Designing an antibody Fv against a PPC domain-containing protein from Lactobacillales

Target sequence: MFYEKVGNDYLLRVEKNEEVLNSIQRLCQKEHIFSATFQGIGACDDVIISTYIPEKNDFVNHEKTGMLEMVSLMGNVRLKDNQFDQHAHASFSFLEDGKVNVLAGHLAKARISYTAEIRLTPINEKVTLTFDEKTGIDVWNLKQHL

Starting Fv, with the heavy (H:) and light (L:) chains each numbered sequentially: VH: QVQLQESGPGLVKPSETLSLTCTVSGFSVVGQELHWVRQAPGKGLEWLGVIESKGDTHYNTPFTSRLTISVDTSKNQFSLKLSSVTAADTAVYYCARAGLGDLDHWGQGTLVTVSS VL: EIVLTQSPDFQSVTPKEKVTITCRASQSVKTFLHWYQQKPDQSPKLLIKHANVLASGIPSRFSGSGSGTDFTLTINSLEAEDAATYYCQQYNFLPWTFGQGTKLEIK

Folding the sequences together gives this model.
Amino acid sequence: MFYEKVGNDYLLRVEKNEEVLNSIQRLCQKEHIFSATFQGIGACDDVIISTYIPEKNDFVNHEKTGMLEMVSLMGNVRLKDNQFDQHAHASFSFLEDGKVNVLAGHLAKARISYTAEIRLTPINEKVTLTFDEKTGIDVWNLKQHL
Amino acid sequence: QVQLQESGPGLVKPSETLSLTCTVSGFSVVGQELHWVRQAPGKGLEWLGVIESKGDTHYNTPFTSRLTISVDTSKNQFSLKLSSVTAADTAVYYCARAGLGDLDHWGQGTLVTVSS
Amino acid sequence: EIVLTQSPDFQSVTPKEKVTITCRASQSVKTFLHWYQQKPDQSPKLLIKHANVLASGIPSRFSGSGSGTDFTLTINSLEAEDAATYYCQQYNFLPWTFGQGTKLEIK
């Protein structure tokens, strides 16, 4: 992976056979980044998307292989129990039976087939998580409520 | 056809260095995530460590001072060195390749016995 | 670090029965859990990846489910060749860890 700091941001170029979320983690470890937002595009050949299935109260993973365009990648880096954590959503387009299809959701993993280009913006404070009883998930621990 | 094969001495003396080589075919070791796993006789699987596509290594906690995993791109091989062995290091040693964190291809395993 | 506890340790099973093996993690591993099958004197074989995704070439009688701390491997209509030891493995946290194994034998 190549990267460069530009102003307060980092530009990343993820190389063939590298995994996108692992690449973001490595940058954050190298540069001592504890919280950030990121977005990007790229090309992938093996991706895993998770979806929540309400009637099962559980997540189901979907793996797709082949030629995939990572049309969008959006996510954030935070601390969960004082450990590195990230949360990303992505959309992928691919050709199947002569038609363009889309797979999208919570990104578990994406392997790069050509390149990915990502902008990462550090957040100058440590963002942590808190458990939200209303939704049953961990959310950003923010102080102000409107 | 993706294949991995472990090779090395079957017997190692206590306090010496265990050295194994994994020879691969059907793919290049360049840009791969490559693992070592062992299994003591009659016991479960134990993850030893990984060399990642960029060359970075991560080792299981008990082995951080004794284990070295490396790649030889010219021979299309990767290796394990475990120093200061004891009888507790007697095991079948497997090399494996990961896809996206899943060990999808394994070698056949090689038994290494640590004995005087 | 992450302890995976499988249940049962051992089960004697009859062909064509449904078999359920569980794996419990000491803390959440999200969906980052695999299942392996190992027959005597053979290397492990990837069975289920990413909690519920069937590995290539694996029969559809095998399925996986779960997330967080509780995971299940199910074998619908057991066949004699399914006699093996089954291991779960988490990959959410380094170091990677395996469960202690569940041995299935045919009655």

All structures and outcomes here are computed rather than measured, so real binding may differ.

Step 1. Problem: Is the L:V53->L variant a predicted improvement over the starting design for binding the target? Solution: Yes, an improvement, and it becomes the running best. This CDR-L2 position rests against target N61 with either side chain. Elsewhere, L:K30 gains a hydrogen bond to the backbone of target Q86, while L:H50 loses its packing against N61. The longer leucine may fit the strand surface better, but the contacts do not clearly explain the gain.

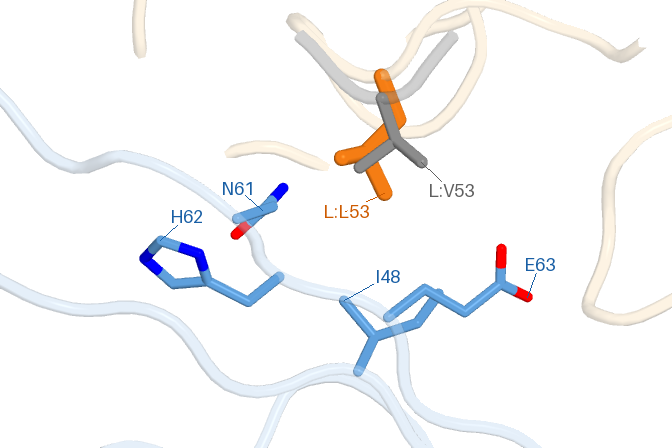
L:V53->L, with the old side chain in gray, the new one in orange, and target I48, N61, H62 and E63 in blue. These views use one predicted model apiece and draw its polar contacts as dashes; the description keeps to bonds found in a majority of the models.

Step 2. Problem: Would the L:S28->A variant be a stronger or a weaker candidate for binding the target? Solution: Neither; it is predicted to be equivalent. The CDR-L1 serine only grazes target K80, and alanine makes no lasting contact, so the hydroxyl appears to contribute little. The running best keeps serine.

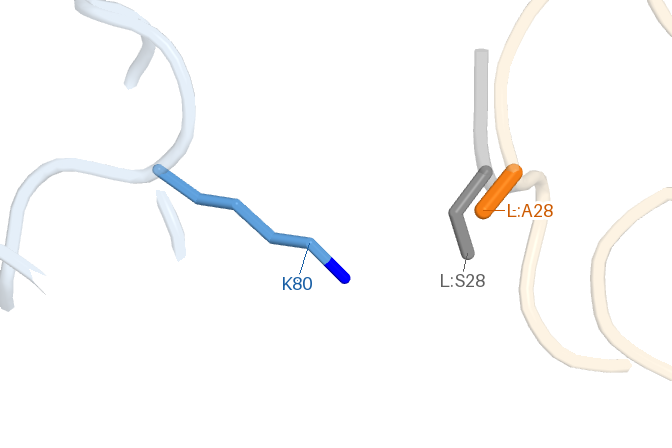
L:S28->A, shown with target K80.

Step 3. Problem: Is the L:F32->Y variant expected to bind the target worse? Solution: No, about equally. In CDR-L1, phenylalanine lies against target A108. Tyrosine keeps that contact, hydrogen-bonds to the A108 backbone and reaches target K109. Nearby contacts are both gained and lost, and the losses, including hydrogen bonds from L:T31 to target N61 and from L:S67 to target D58, may offset the gains. The edit is not kept.

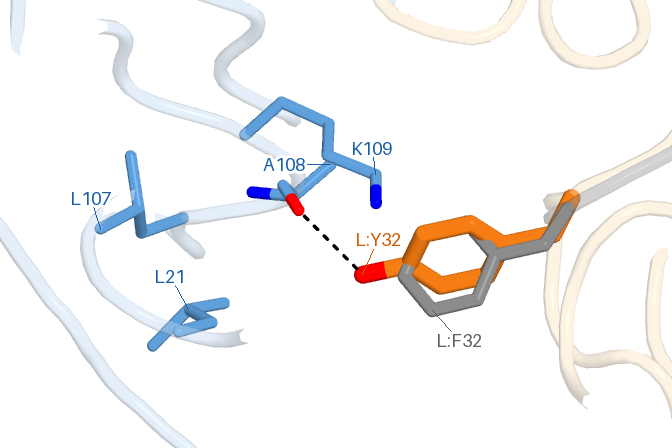
L:F32->Y, shown with target L21, L107, A108 and K109.

Step 4. Problem: Does H:S53->P + H:K54->S confer improved recognition of the target? Solution: Yes, predicted recognition improves greatly, and both CDR-H2 edits join the running best. H:S53 only skims target N17 and E18, whereas proline settles against N17. H:K54 gives up its packing and its salt bridge to target E15, leaving a serine that just brushes E18. New hydrogen bonds link the H:G31 backbone to target N17, H:E52 to target N22 and H:H58 to target R26. Proline restricts the backbone and may hold the loop in a useful shape, but neither edit is tested alone, so the credit belongs to the pair.

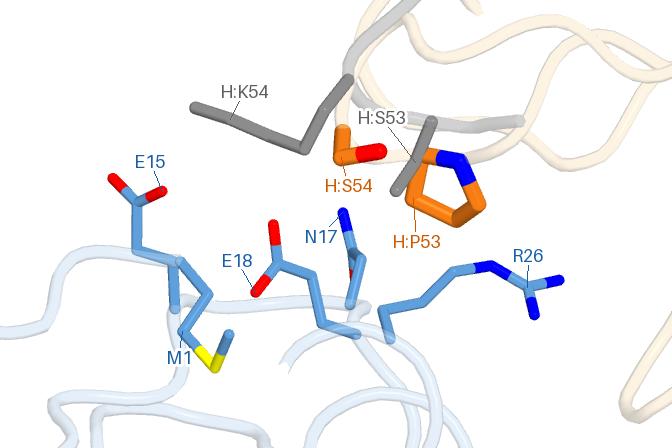
H:S53->P + H:K54->S, shown with target E15, N17, E18 and R26.

Step 5. Problem: Is the H:L100->F variant an improvement over the running best? Solution: No, it is predicted to be a step backward, and leucine stays. This CDR-H3 leucine nestles against target D46, I48 and K109. Phenylalanine retains K109 but trades the strand residues D46 and I48 for E19 and N22, while L:F32 and L:Y91 lose their packing against K109. The ring is probably too bulky for the space that leucine fills.

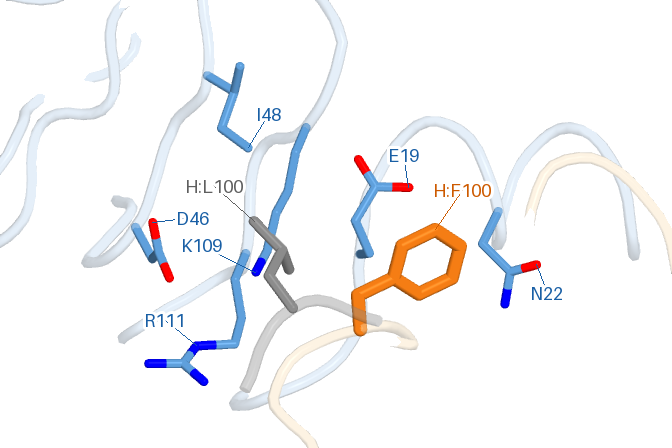
H:L100->F, shown with target E19, N22, D46, I48 and K109.

Step 6. Problem: Would the H:E52->F variant be a stronger or a weaker candidate? Solution: Much weaker, by prediction, so it is dropped. The CDR-H2 glutamate hydrogen-bonds to target N22 and forms a salt bridge with target R26, both in a helix. Phenylalanine can do neither and hardly reaches N22. H:H58 also loses its hold on R26, although H:D56 picks up a salt bridge there. A nonpolar ring seems a poor match for this polar, charged patch.

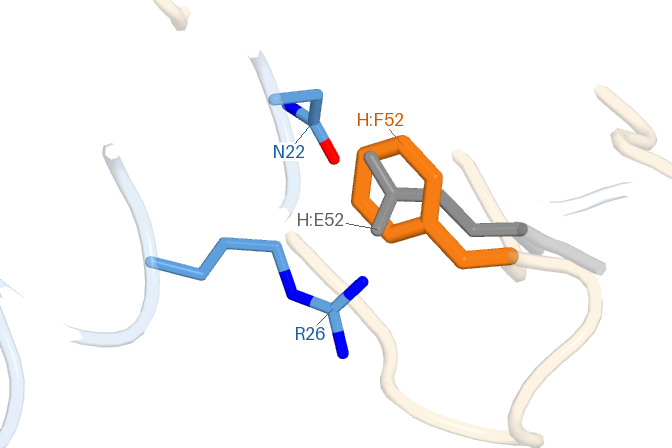
H:E52->F, shown with target N22 and R26.

Step 7. Problem: Is the L:K30->H + L:H50->L variant going to bind the target worse? Solution: Yes, far worse in the prediction, and neither edit is kept. In the running best, L:K30 in CDR-L1 forms a salt bridge with target D85 and a hydrogen bond to the Q86 backbone. L:H50 in CDR-L2 leans on target I48 and bonds to N61 through its own backbone. The variant cannot be placed reliably on the target, so its contacts are unknown. Losing lysine's charge and reach is a plausible cause, but either edit could be responsible.

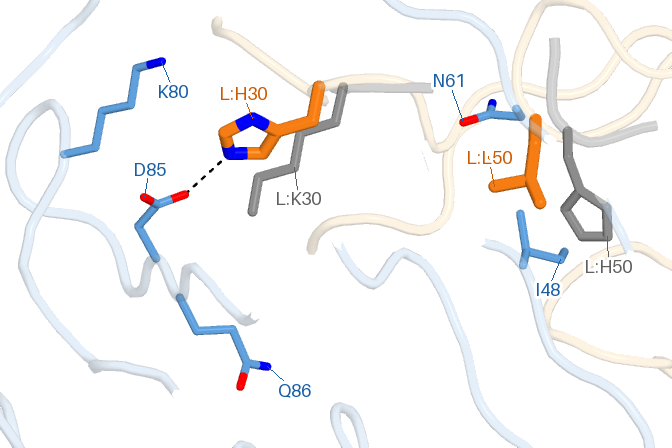
L:K30->H + L:H50->L, shown with target I48, N61, D85 and Q86.

Step 8. Problem: Does H:G31->A + H:L100->I confer improved recognition of the target? Solution: No, modelled recognition worsens sharply, and the running best stands. The backbone of H:G31 in CDR-H1 hydrogen-bonds to target N17. Alanine makes only faint contact there, and H:P53 comes away from N17 too. In CDR-H3, isoleucine keeps target D46 and K109 but exchanges I48 for A110. The added methyl at H:31 or the shifted branch at H:100 could each disturb the fit, and this step cannot separate them.

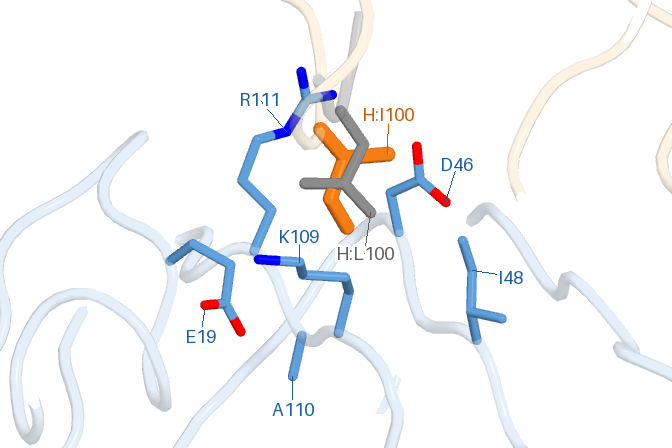
H:L100->I, shown with target D46, I48, K109 and A110.

Step 9. Problem: Is the H:E52->W variant an improvement over the running best? Solution: No, it is a predicted setback, and glutamate stays. Tryptophan lies against target N22 and R26 in place of glutamate's hydrogen bond and salt bridge. H:S54 and H:D56 gain polar contacts with R26, while H:H58 lets go of it. The added contacts may explain why tryptophan costs less than phenylalanine, yet neither ring matches the carboxylate.

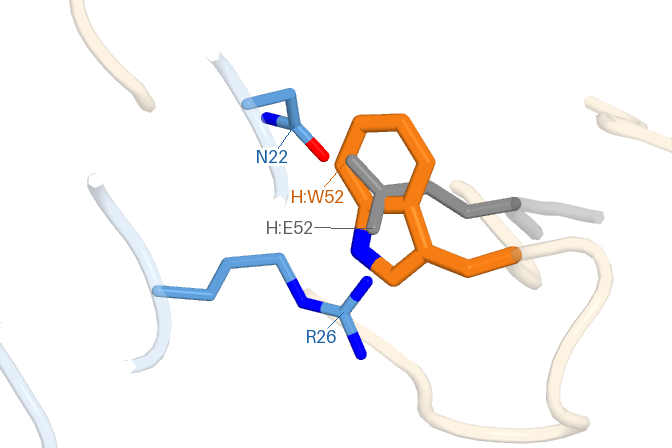
H:E52->W, shown with target N22 and R26.

Step 10. Problem: Would the L:K49->Y variant be a stronger or a weaker candidate? Solution: Far weaker, the prediction suggests, and it is set aside. This framework lysine forms a salt bridge with target E63, which tyrosine cannot make. No dependable bound arrangement emerges for the variant, so it is unclear whether the lost charge or the added bulk matters more.

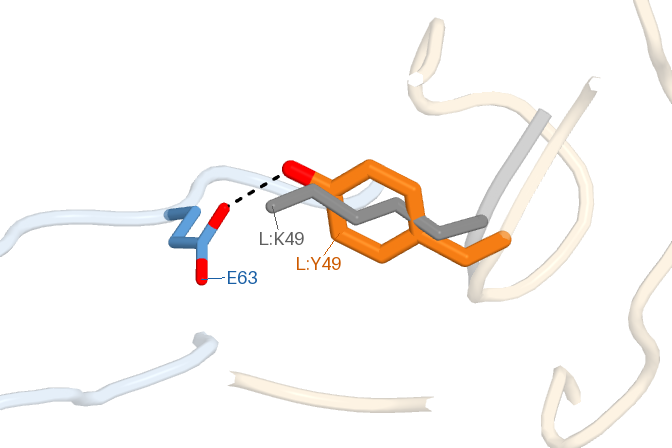
L:K49->Y, shown with target E63.

Step 11. Problem: Is the H:H58->Y variant expected to bind the target worse? Solution: No, about equally. At this CDR-H2 position, histidine and tyrosine both lie against target R26 and hydrogen-bond to it, so one polar ring appears to stand in for the other. L:H50 gains packing against target N61 and A108 without evident benefit. The running best is unchanged.

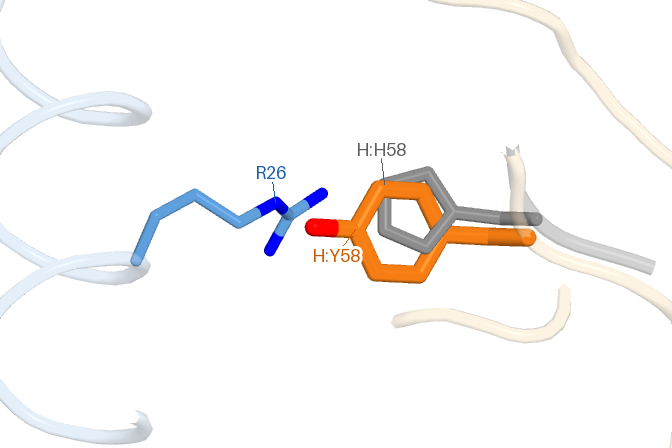
H:H58->Y, shown with target R26.

Step 12. Problem: Does H:H58->Y + L:Y91->D confer improved recognition of the target? Solution: Yes, computed recognition improves, and both edits are carried forward. H:Y58 again preserves the contacts with target R26. In CDR-L3, L:Y91 merely rests against target K109, whereas aspartate forms a salt bridge with it, and L:H50 now meets K109 as well. Since H:H58->Y alone is neutral, the gain most likely comes from giving that lysine an acidic partner, although the aspartate is tested only alongside H:Y58.

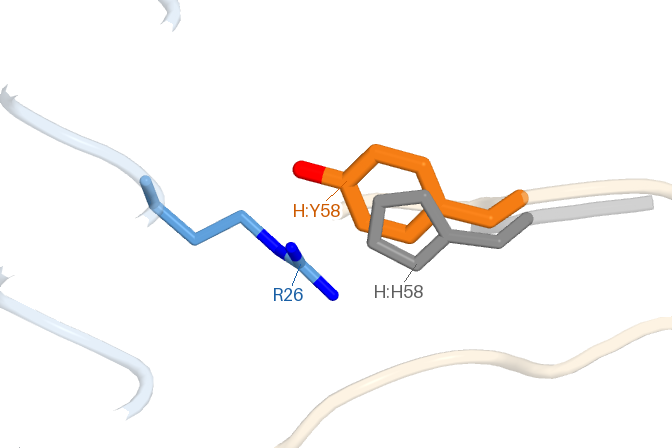
The H:H58->Y edit of this pair, shown with target R26.

Step 13. Problem: Is the L:F32->Y variant an improvement over this new running best? Solution: No, it is predicted to be on par, and phenylalanine stays. Phenylalanine already covers target A108 and K109, and tyrosine adds the same bond to the A108 backbone as in step 3. A hydroxyl must give up water to make such a bond, which may be why it brings no net gain.

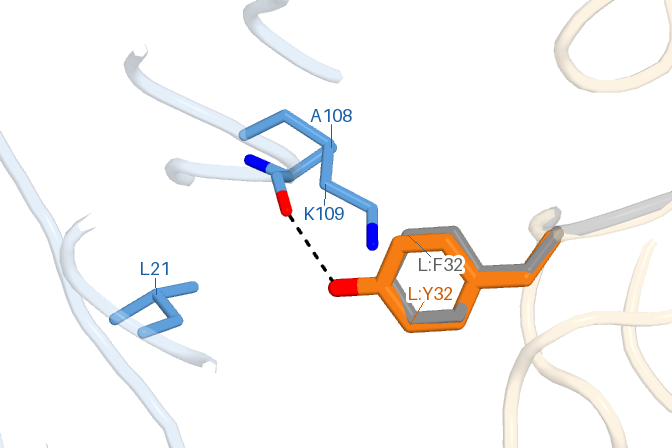
L:F32->Y, shown with target L21, A108 and K109.

Step 14. Problem: Would the L:K49->H variant be a stronger or a weaker candidate? Solution: Neither; it seems equivalent in the prediction, so lysine is retained. The salt bridge with target E63 gives way to a glancing contact. Meanwhile, L:H50 and the H:L100 backbone gain hydrogen bonds to target K109, and L:T31 gains packing against target N61, perhaps compensating. The salt bridge thus looks dispensable here. That points to tyrosine's size as a cause in step 10, though the two steps start from different designs.

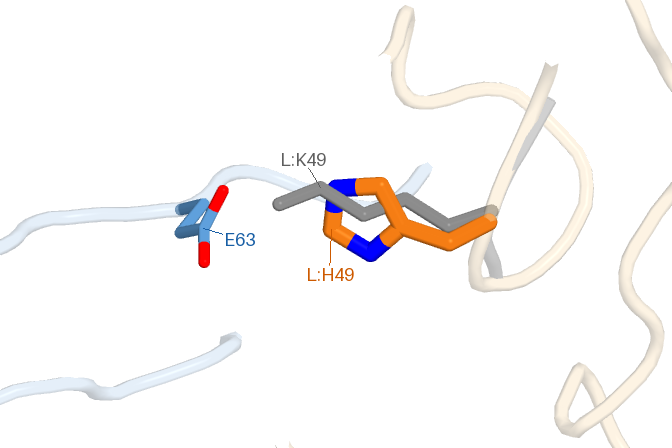
L:K49->H, shown with target E63.

Step 15. Problem: Is the L:L53->Y variant going to bind the target worse? Solution: Yes, it is predicted to bind worse, and leucine stays. Leucine sits against target N61, while tyrosine lies on E63 instead. L:N52 loses its packing against N61, and hydrogen bonds disappear from L:Q27 to target Q83 and from the L:S67 backbone to target D58. Together with step 1, this suggests that leucine suits the space better than either a shorter side chain or a large ring.

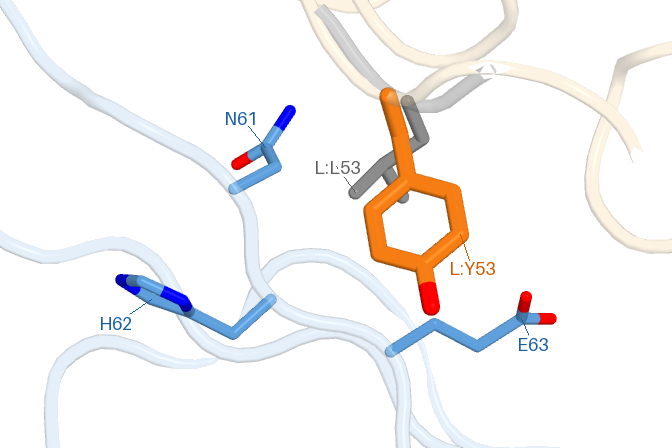
L:L53->Y, shown with target N61, H62 and E63.

The best design overall comes from step 12 and is predicted to bind far better than the start. It carries H:S53->P + H:K54->S + H:H58->Y + L:V53->L + L:Y91->D.

Final Fv: VH: QVQLQESGPGLVKPSETLSLTCTVSGFSVVGQELHWVRQAPGKGLEWLGVIEPSGDTYYNTPFTSRLTISVDTSKNQFSLKLSSVTAADTAVYYCARAGLGDLDHWGQGTLVTVSS VL: EIVLTQSPDFQSVTPKEKVTITCRASQSVKTFLHWYQQKPDQSPKLLIKHANLLASGIPSRFSGSGSGTDFTLTINSLEAEDAATYYCQQDNFLPWTFGQGTKLEIK

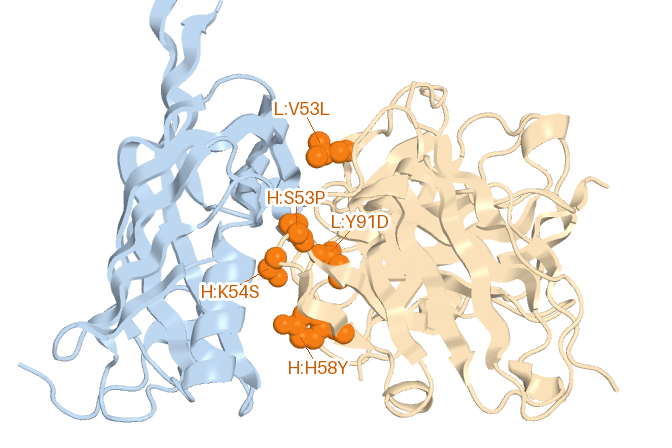
The final complex, with the target in pale blue, the binder in pale orange and the side chains that differ from the start as orange spheres.

On the heavy chain, the predictions favor glutamate at H:52 for target N22 and R26, supported by histidine or tyrosine at H:58. Near target N17, they favor proline at H:53 paired with serine at H:54. They also favor keeping glycine at H:31, although it is changed only alongside another edit. At H:100, they prefer leucine, which spans target D46, I48 and K109.

On the light chain, they favor aspartate at L:91 opposite target K109, phenylalanine or tyrosine at L:32 over target A108, and leucine at L:53 against target N61. Lysine or histidine serves at L:49 beside target E63. L:K30, paired with target D85, and L:H50, on target I48 and N61, are best kept, since replacing them together is very costly. L:T31, L:N52, L:G66 and L:S67 also contact the target strand from D58 to N61, but their preferences are untested.

The predictions argue against large hydrophobic rings at H:52, phenylalanine at H:100, and tyrosine at L:49 or L:53. Across this largely polar site, they favor acidic partners for target R26 and K109 and closely fitting leucines over added aromatic bulk.